Target, the LPP20 lipoprotein of Gammaproteobacteria: MKPALKVMAVAGLSALFLAGCSSKTTEPSAHVAQPAPVQQCEHGPGVPAPMWVCNPFMEGGMAAIGEGRPNPANDRNLQRRQAVANARQSLAEEMSVKVQGMLTDWVRSTGAGSGQTYESNIENVTRQVADQTLQGSRQMNQWFAPDGTLVVLVGMPEQQQIGDNIRSSLRNDEALYQQFSSKQALEALDARINQEFGIRR

Starting nanobody, numbered sequentially rather than by an antibody scheme: QVKLEESGGGLVQAGGSLRLSCAASGSTLINYYIGWFRQAPGKEREFVADINWDGSFTYYADSVKGRFTIYRDNYKNTVYLQMNSLKPEDTAVYYCNADDEITDEEYWGQGTQVTVSS

This is the structural model for those sequences.
Amino acid sequence: MKPALKVMAVAGLSALFLAGCSSKTTEPSAHVAQPAPVQQCEHGPGVPAPMWVCNPFMEGGMAAIGEGRPNPANDRNLQRRQAVANARQSLAEEMSVKVQGMLTDWVRSTGAGSGQTYESNIENVTRQVADQTLQGSRQMNQWFAPDGTLVVLVGMPEQQQIGDNIRSSLRNDEALYQQFSSKQALEALDARINQEFGIRR
Amino acid sequence: QVKLEESGGGLVQAGGSLRLSCAASGSTLINYYIGWFRQAPGKEREFVADINWDGSFTYYADSVKGRFTIYRDNYKNTVYLQMNSLKPEDTAVYYCNADDEITDEEYWGQGTQVTVSS
């Protein structure tokens, strides 16, 4: 029975929090950062909310929130669809920034043909990745505020699917793939994908 | 397209229990947000419970919270509603709903009657 969902939510949140704490034990200290944000998440002044409402997170992927207001017909499915659509819009925006930045850095680091810009190719690959990610995205959580507002968490439910979308979309762009398909360039791309979208903890 | 079939309804005494099943065919439920709704004679259809695609999150109407439990078995392509401590007010036709988050299309089953006698 899924009563473990309620028990997991209580115990799992504590375990997730503990497992997600820092621990780059061998790295330069980031201890001056705020290792224990004492902040409580609020949705409006004085309204406590789950932490994912303020800090959307999904292990191994990307997530965003969206809101759906109560409607006069009390149509819960419509409210949820509006919240999910808003979350998907935010996810697409965040995805595009990250993917475009990563591909731009990758092209710069591997050397490009002189006098040629790959801006439009990178933009096309980025758009394809964002579209594929939205198609694979799912509602992962929800919370009703006291005023009836629905907040949803939307993200990619499978690990590394974003990275697979990047690899496949890059192969579809023949100019980028032909120019940057050396072994060293592809290994550098895989490392960047794994760093940005792989499972780190 | 998804086809939904509810089962498990029937006549039960107040305080008793029933388990409803919503089995899907034609496609897997893994991509769907699944809910149970009910409609008593002369009343509008009302929300009972829902569950997200992998079962990690559930939500219940206040009138059933603590008495009903929704859960899913994606291997069997089936969602269940365990109804405990049934009351005469729970008498209704219970409908399963699948909401495709990608296309915004809804699918409904034909319903199963639950009757709770006092």
């Amino acid at each position: 029975m899924k009563p473990a969902l309620k028990v997991m939510a209580v115990a799992g949140l504590s375990a997730l929090f503990l497992a997600g704490c820092s621990s780059k034990t061998t790295e330069p200290s980031a201890h001056v950062a705020q290792p224990a944000p004492v902040q409580q998440c609020e949705h409006g002044p004085g309204v406590p909310a789950p932490m994912w409402v303020c800090n959307p997170f999904m292990e191994g992927g990307m997530a965003a929130i969206g809101e759906g207001r109560p409607n006069p017909a009390n149509d819960r499915n419509l409210q949820r669809r509006q919240a999910v659509a808003n979350a998907r819009q935010s996810l697409a925006e965040e995805m595009s920034v990250k993917v475009q930045g990563m591909l731009t850095d990758w092209v710069r680091s591997t050397g490009a043909g002189s006098g040629q810009t790959y801006e439009s190719n990178i933009e096309n690959v980025t758009r394809q990745v964002a579209d594929q990610t939205l198609q694979g995205s799912r509602q992962m959580n929800q919370w009703f505020a006291p005023d009836g507002t629905l907040v949803v968490l939307v993200g990619m439910p499978e690990q590394q699917q974003i990275g697979d979308n990047i690899r496949s979309s890059l192969r579809n762009d023949e100019a980028l793939y032909q120019q940057f398909s050396s072994k060293q360039a592809l290994e550098a791309l895989d490392a960047r994908i794994n760093q940005e979208f792989g499972i780190r903890r | 397209q998804v086809k939904l079939e509810e089962s498990g309804g029937g006549l039960v005494q107040a305080g008793g229990s029933l388990r409803l099943s919503c089995a899907a065919s034609g496609s897997t439920l893994i991509n769907y947000y699944i809910g149970w709704f009910r409609q008593a004679p002369g009343k509008e259809r009302e929300f009972v419970a829902d569950i997200n695609w992998d079962g990690s999150f559930t939500y219940y109407a206040d009138s059933v919270k603590g008495r009903f439990t929704i859960y899913r078995d994606n291997y069997k392509n089936t969602v269940y509603l365990q109804m405990n401590s049934l009351k005469p007010e729970d008498t209704a036709v219970y409908y399963c709903n699948a909401d495709d988050e990608i296309t915004d299309e809804e699918y409904w089953g034909q319903g199963t009657q639950v009757t709770v006698s006092s």

All structures and binding effects described here are computed, not measured.

## Mutant 1: D50H

Q: Does the swap D50H, in the binder's CDR2 loop, affect binding to the target?

A: It seems to: predicted binding weakens. The swap replaces an acid with a mostly neutral ring. The binder cannot be placed reliably on the target with either Asp50 or His50, so contacts offer no explanation. The starting design remains the reference, the best design so far and the basis for the next mutant.

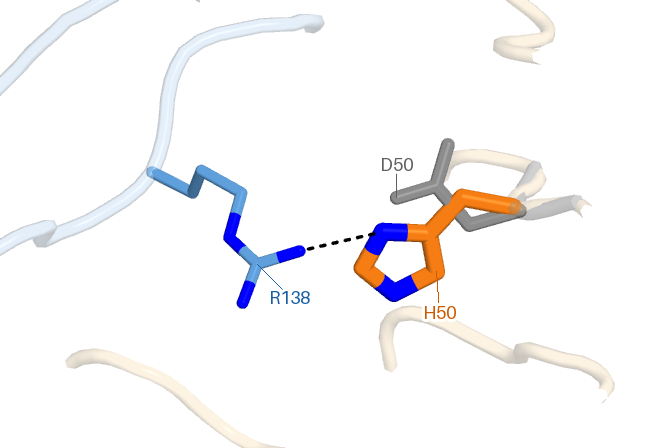
D50H near target Arg138, with the old binder laid onto the new pose, the old side chain in gray, the new one in orange and the target in blue. Throughout, dashed lines are the polar contacts of just the one model drawn; the description keeps to bonds found in a majority of the models.

## Mutant 2: S56K and I102L

Q: Would S56K in CDR2, together with I102L in CDR3, be a gain or a loss for binding?

A: A predicted loss. Lys56 adds a positive charge to the binder, and Leu102 reshapes a hydrophobic side chain. Neither design has a dependable bound structure, and the effects of the swaps cannot be separated. Both are dropped.

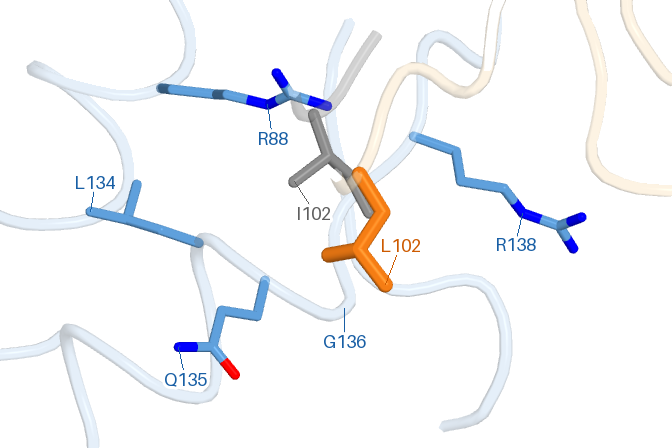
I102L with target Arg88, Leu134, Gln135, Gly136 and Arg138.

## Mutant 3: Y59H

Q: With Y59H in CDR2, does the binder become more or less sticky toward the target?

A: Less sticky, by prediction. His59 offers a smaller, more polar ring than Tyr59, but the binder's placement is uncertain before and after, so the cause is unclear. The reference is unchanged.

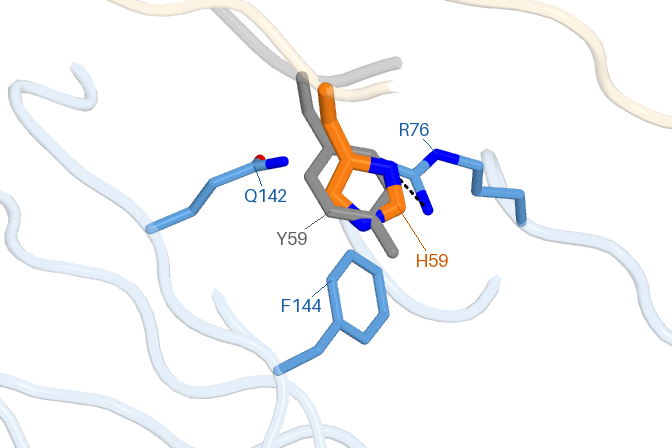
Y59H with target Arg76, Gln142 and Phe144.

## Mutant 4: F57L and I102D

Q: What's the likely effect of F57L in CDR2 combined with I102D in CDR3?

A: A predicted gain in binding. The model now settles on a bound arrangement, in which the binder's Leu57 rests against target Gln139, Met140 and Asn141 on a strand. Its Asp102 forms a salt bridge with Arg88 on a target helix.

Leucine may fit the strand better than the bulkier phenylalanine, and aspartate can pair with arginine as isoleucine cannot. Either swap, or both, could be responsible. This mutant becomes the reference.

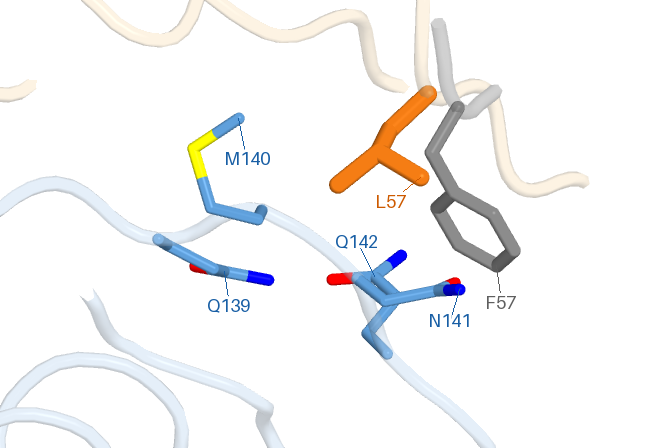
F57L with target Gln139, Met140, Asn141 and Gln142.

## Mutant 5: N31E and Y33K

Q: Tell me whether N31E and Y33K, both in CDR1, affect binding.

A: They seem to: predicted binding weakens sharply. In the reference, the binder's Asn31 has no lasting partner, while its Tyr33 lies against target Arg80 and Gln139 and hydrogen-bonds to the latter. The mutant has no reliable placement. Losing the ring and bringing a positive charge near Arg80 is a plausible cause, though Glu31 may contribute. Neither swap is kept.

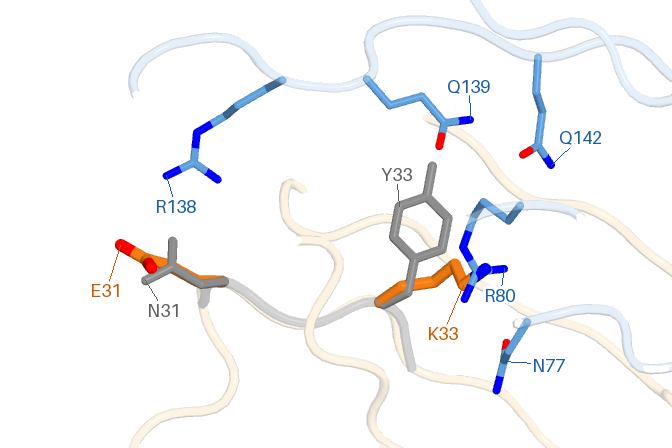
Y33K and N31E laid onto the reference pose, with target Asn77, Arg80, Arg138, Gln139 and Gln142.

## Mutant 6: Y33S and L57E

Q: Would Y33S in CDR1 plus L57E in CDR2 be a gain or a loss?

A: A large predicted loss. The model no longer finds a convincing fit. The binder's Ser33 is probably too short to replace tyrosine against target Arg80 and Gln139, while its Glu57 puts a charge where leucine lay along the target strand. The blame cannot be divided between them, and the reference stands.

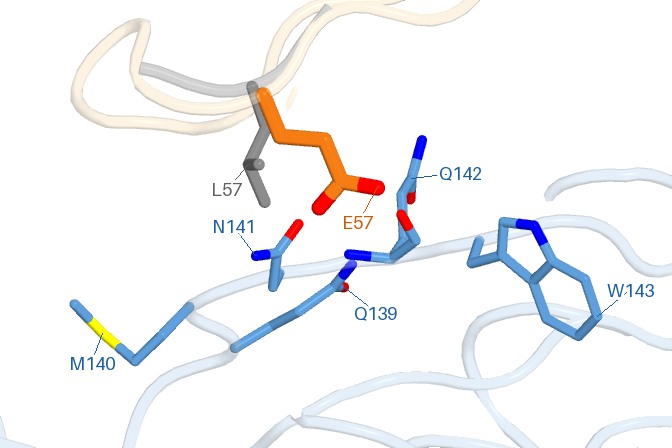
L57E laid onto the reference pose, with target Gln139 through Trp143.

## Mutant 7: L57T

Q: With L57T alone, does the binder's stickiness toward the target change?

A: Yes, it is predicted to be far less sticky. The binder's Leu57 covers target Gln139, Met140 and Asn141, whereas with Thr57 the whole arrangement becomes uncertain. Threonine is shorter, more polar and branched next to the backbone, so it may fail to fill the same space. Leu57 stays.

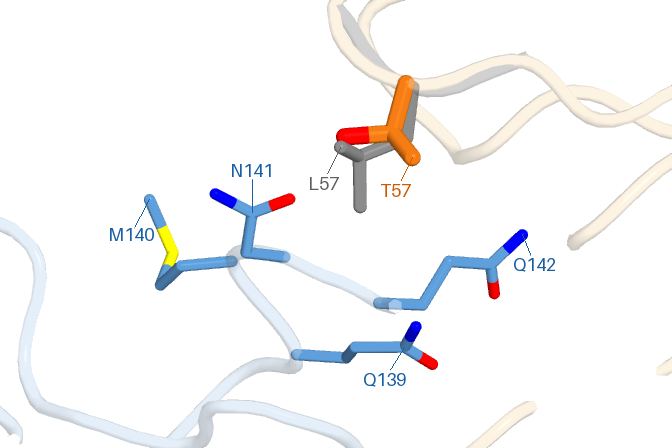
L57T laid onto the reference pose, with target Gln139 through Gln142.

## Mutant 8: S56R

Q: What's the likely effect of S56R in CDR2?

A: Likely a gain in modelled binding. The binder's Ser56 makes no consistent contact, but Arg56 hydrogen-bonds to the backbone of target Met140. The longer side chain presumably brings a donor within reach of the strand. The swap joins F57L and I102D in the new reference.

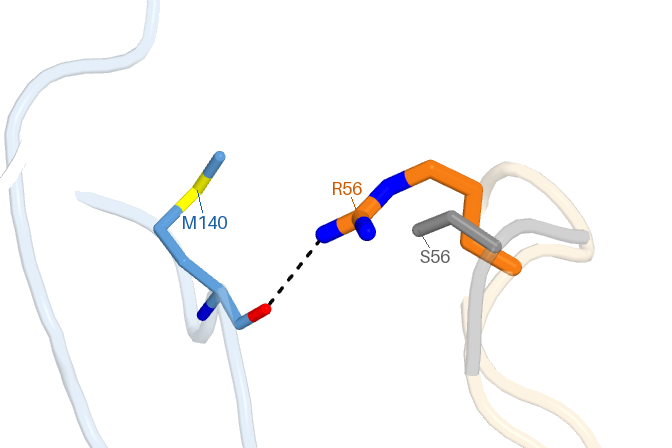
S56R with target Met140.

## Mutant 9: Y33L

Q: Does Y33L in CDR1 affect how the binder binds?

A: It seems to: computed binding falls steeply. The binder's Tyr33 leans on target Arg80 and Gln139 and hydrogen-bonds to Gln139, while Leu33 leaves the complex poorly defined. Leucine has neither a flat ring nor a hydroxyl, which suggests that hydrophobic bulk alone is not enough here. The reference keeps Tyr33.

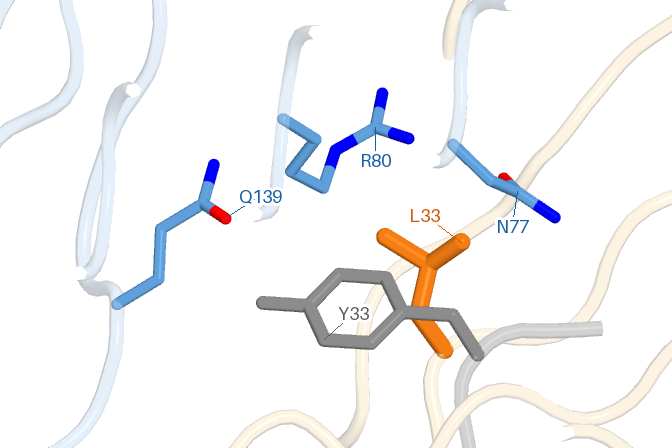
Y33L with target Asn77, Arg80 and Gln139.

## Mutant 10: D99E

Q: Would D99E in CDR3 be a gain or a loss for binding?

A: A predicted gain. The binder's Asp99 already touches target Asn77 and forms salt bridges with Arg80 and Arg81. Glu99, one methylene longer, keeps these contacts and adds a hydrogen bond to Asn77.

Elsewhere, the binder's Glu101 gains packing and a salt bridge with target Arg138, and its backbone now hydrogen-bonds to target Arg88. The binder's Glu106 also no longer sits close to the like charge of target Asp75. The extra reach may let the whole loop settle more favorably. This mutant becomes the reference.

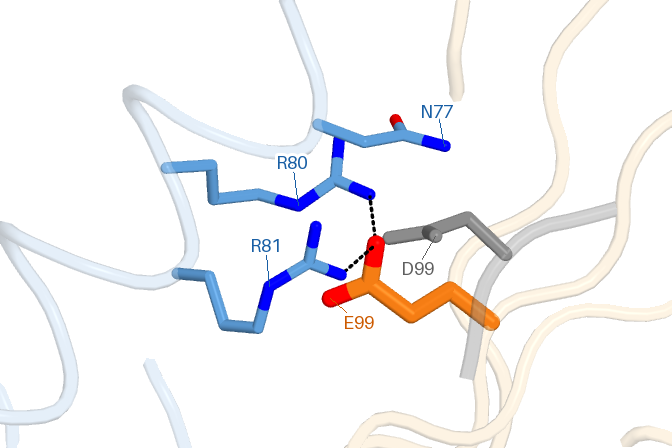
D99E with target Asn77, Arg80 and Arg81.

## Mutant 11: D50F

Q: With D50F in CDR2, does the binder become more or less sticky?

A: Much less sticky, the model predicts. The binder's Asp50 sits against target Arg76 and forms salt bridges with Arg76 and Arg80. With Phe50, no trustworthy placement emerges. A bulky neutral ring cannot balance those arginines and may also crowd them. Asp50 is retained.

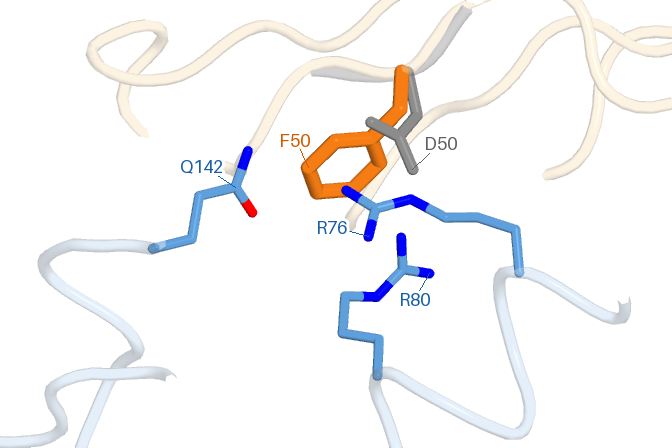
D50F laid onto the reference pose, with target Arg76, Arg80 and Gln142.

## Mutant 12: I30S

Q: What's the likely effect of I30S in CDR1?

A: Likely no real change in predicted binding. Neither Ile30 nor Ser30 engages the target consistently, which probably explains the tolerance. The binder's Glu99 picks up packing against target Arg81 without evident benefit. The swap is not carried forward.

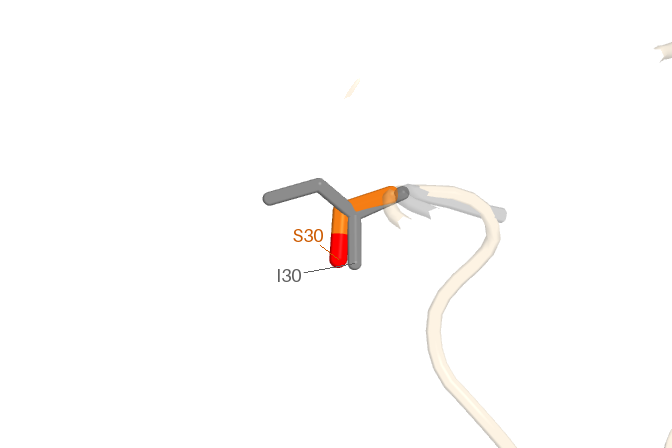
I30S, with no target residue close enough to be drawn.

## Mutant 13: I34V

Q: Tell me whether I34V in CDR1 affects binding.

A: It doesn't appear to in the model. Valine is a slightly smaller hydrophobic residue, and neither it nor isoleucine holds a contact with the target here. Packing between the binder's Glu99 and target Arg81 appears again, to no clear effect. The reference keeps Ile34.

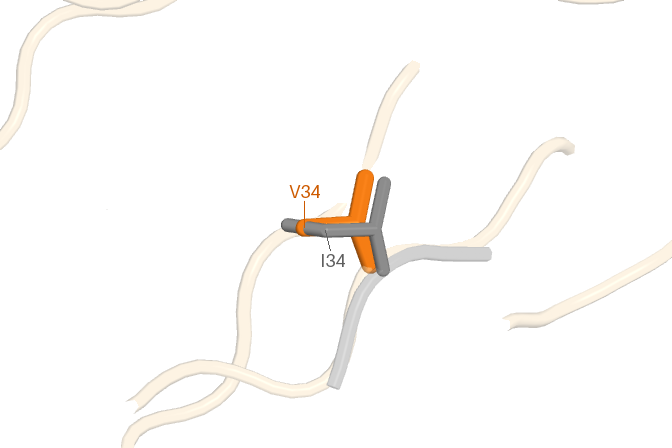
I34V, with no target residue near enough to show.

## Mutant 14: E99W

Q: Would E99W in CDR3 be a gain or a loss?

A: A heavy predicted loss. The binder's Glu99 hydrogen-bonds to target Asn77 and pairs with Arg80 and Arg81, whereas the Trp99 mutant has no well-defined bound position. Tryptophan removes the charge and adds a large ring, and either change could disrupt the fit against this basic helix. Glu99 stays.

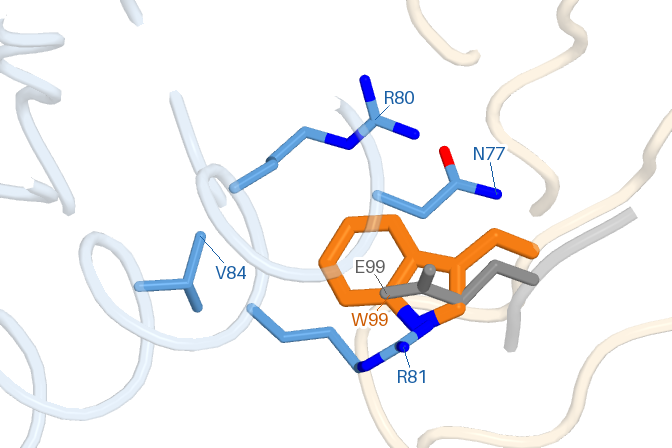
E99W with target Asn77, Arg80, Arg81 and Val84.

## Mutant 15: L57Y

Q: With L57Y in CDR2, does the binder's stickiness change?

A: Yes, it is expected to be far less sticky. In the current reference, the binder's Leu57 lies against target Gln139, Asn141 and Gln142. Tyr57 still meets Asn141 and Gln142 and adds a hydrogen bond to Asn141, but loses touch with Gln139. The ring may be too bulky to sit as leucine does, although these modest contact changes do not fully explain so large a drop. The swap is discarded.

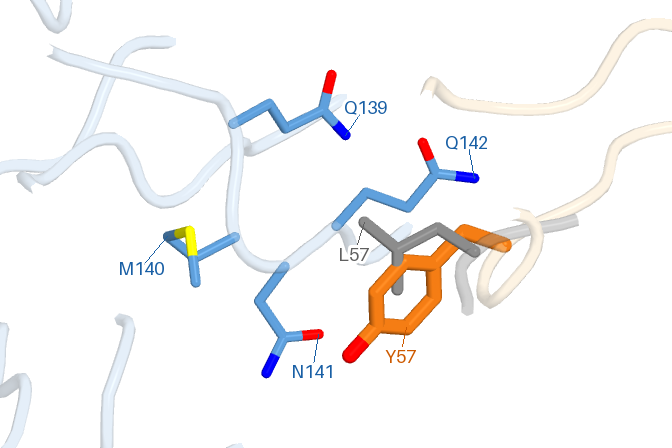
L57Y with target Gln139, Met140, Asn141 and Gln142.

## Mutant 16: L57F and Y59R

Q: What's the likely effect of L57F and Y59R, both in CDR2?

A: Likely a large loss in computed binding. The binder's placement becomes unreliable. Phe57 restores the starting ring where leucine fitted the target strand. Arg59 replaces a tyrosine that rested on target Arg76 and Phe144, and may be repelled by Arg76. Either could account for the result, and neither is kept.

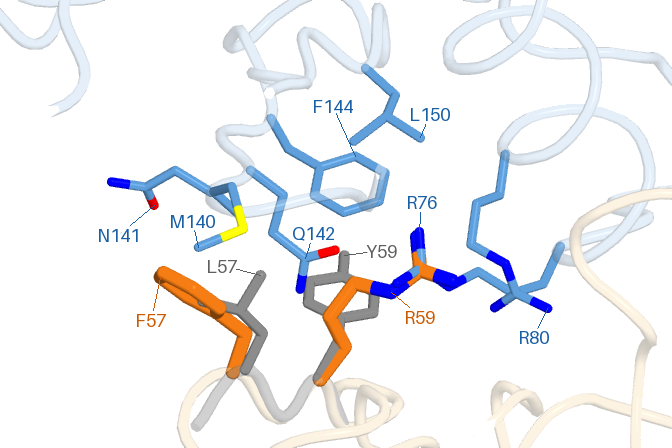
L57F and Y59R laid onto the reference pose, with target residues including Arg76, Arg80, Asn141, Gln142 and Phe144.

## Mutant 17: E101Q and E106N

Q: Do E101Q and E106N, both in CDR3, affect binding?

A: They don't appear to: predicted binding is about the same. The binder's Gln101 loses the salt bridge to target Arg138 and a hydrogen bond to the backbone of target Gln139. It still touches Arg138, and its own backbone still bonds to target Arg88. The binder's Asn106 loses the salt bridge to target Arg81 but keeps a hydrogen bond to Asn77.

Other binder acids may compensate: in the reference, Asp102 also pairs with Arg138 and Glu99 with Arg81, and in this mutant Glu99 gains packing against Arg81. The reference is unchanged.

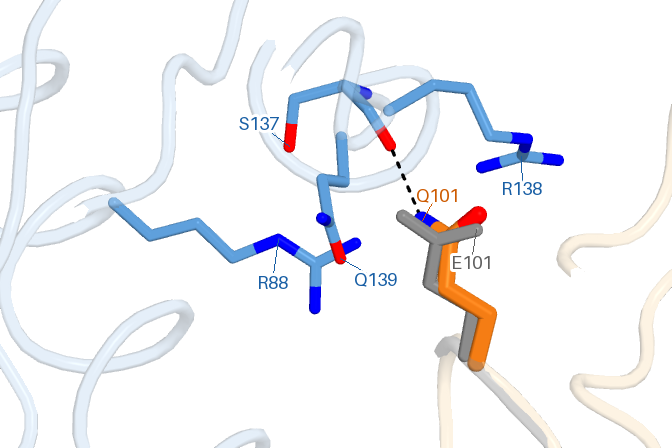
E101Q with target Arg88, Ser137, Arg138 and Gln139.

## The best design and what the target wants

The best design is mutant 10, which carries S56R, F57L, D99E and I102D. It is predicted to bind far better than the start, with moderate confidence in the modelled interface.

Its sequence: QVKLEESGGGLVQAGGSLRLSCAASGSTLINYYIGWFRQAPGKEREFVADINWDGRLTYYADSVKGRFTIYRDNYKNTVYLQMNSLKPEDTAVYYCNAEDEDTDEEYWGQGTQVTVSS

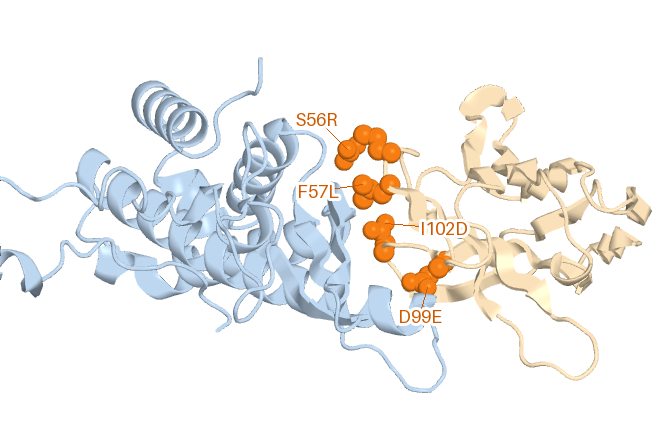
The final complex, with the target in pale blue, the binder in pale orange and the side chains that differ from the start as orange spheres.

The predictions favor acids facing the target's arginines. The binder's Asp50 pairs with target Arg76 and Arg80, its Glu99 with Arg80 and Arg81, and its Asp102 with Arg88 and Arg138. Glutamate does better than aspartate at position 99, while the benefit of Asp102 is never isolated. Not every salt bridge seems necessary, since binder positions 101 and 106 tolerate neutral amides together.

Around these charges, the predictions favor particular shapes: tyrosine at binder position 33 against target Arg80 and Gln139, and leucine at 57 along the target strand. The binder's Tyr59, against target Arg76 and Phe144, also looks worth keeping, on less direct evidence. Arginine is preferred to serine at 56, although its bond to target Met140 is not among the final design's main contacts. The binder's Phe47, Trp53, Asn97 and Asp104 also meet the target but are untested, and its Asn31, which ends up hydrogen-bonded to target Arg138, is never changed alone.

The predictions disfavor replacing the acids at binder positions 50 and 99 with rings, giving up the tyrosine at 33, and putting a short polar or large aromatic side chain at 57. The swaps tried at 30 and 34, which make no steady contact, offer little to gain or lose.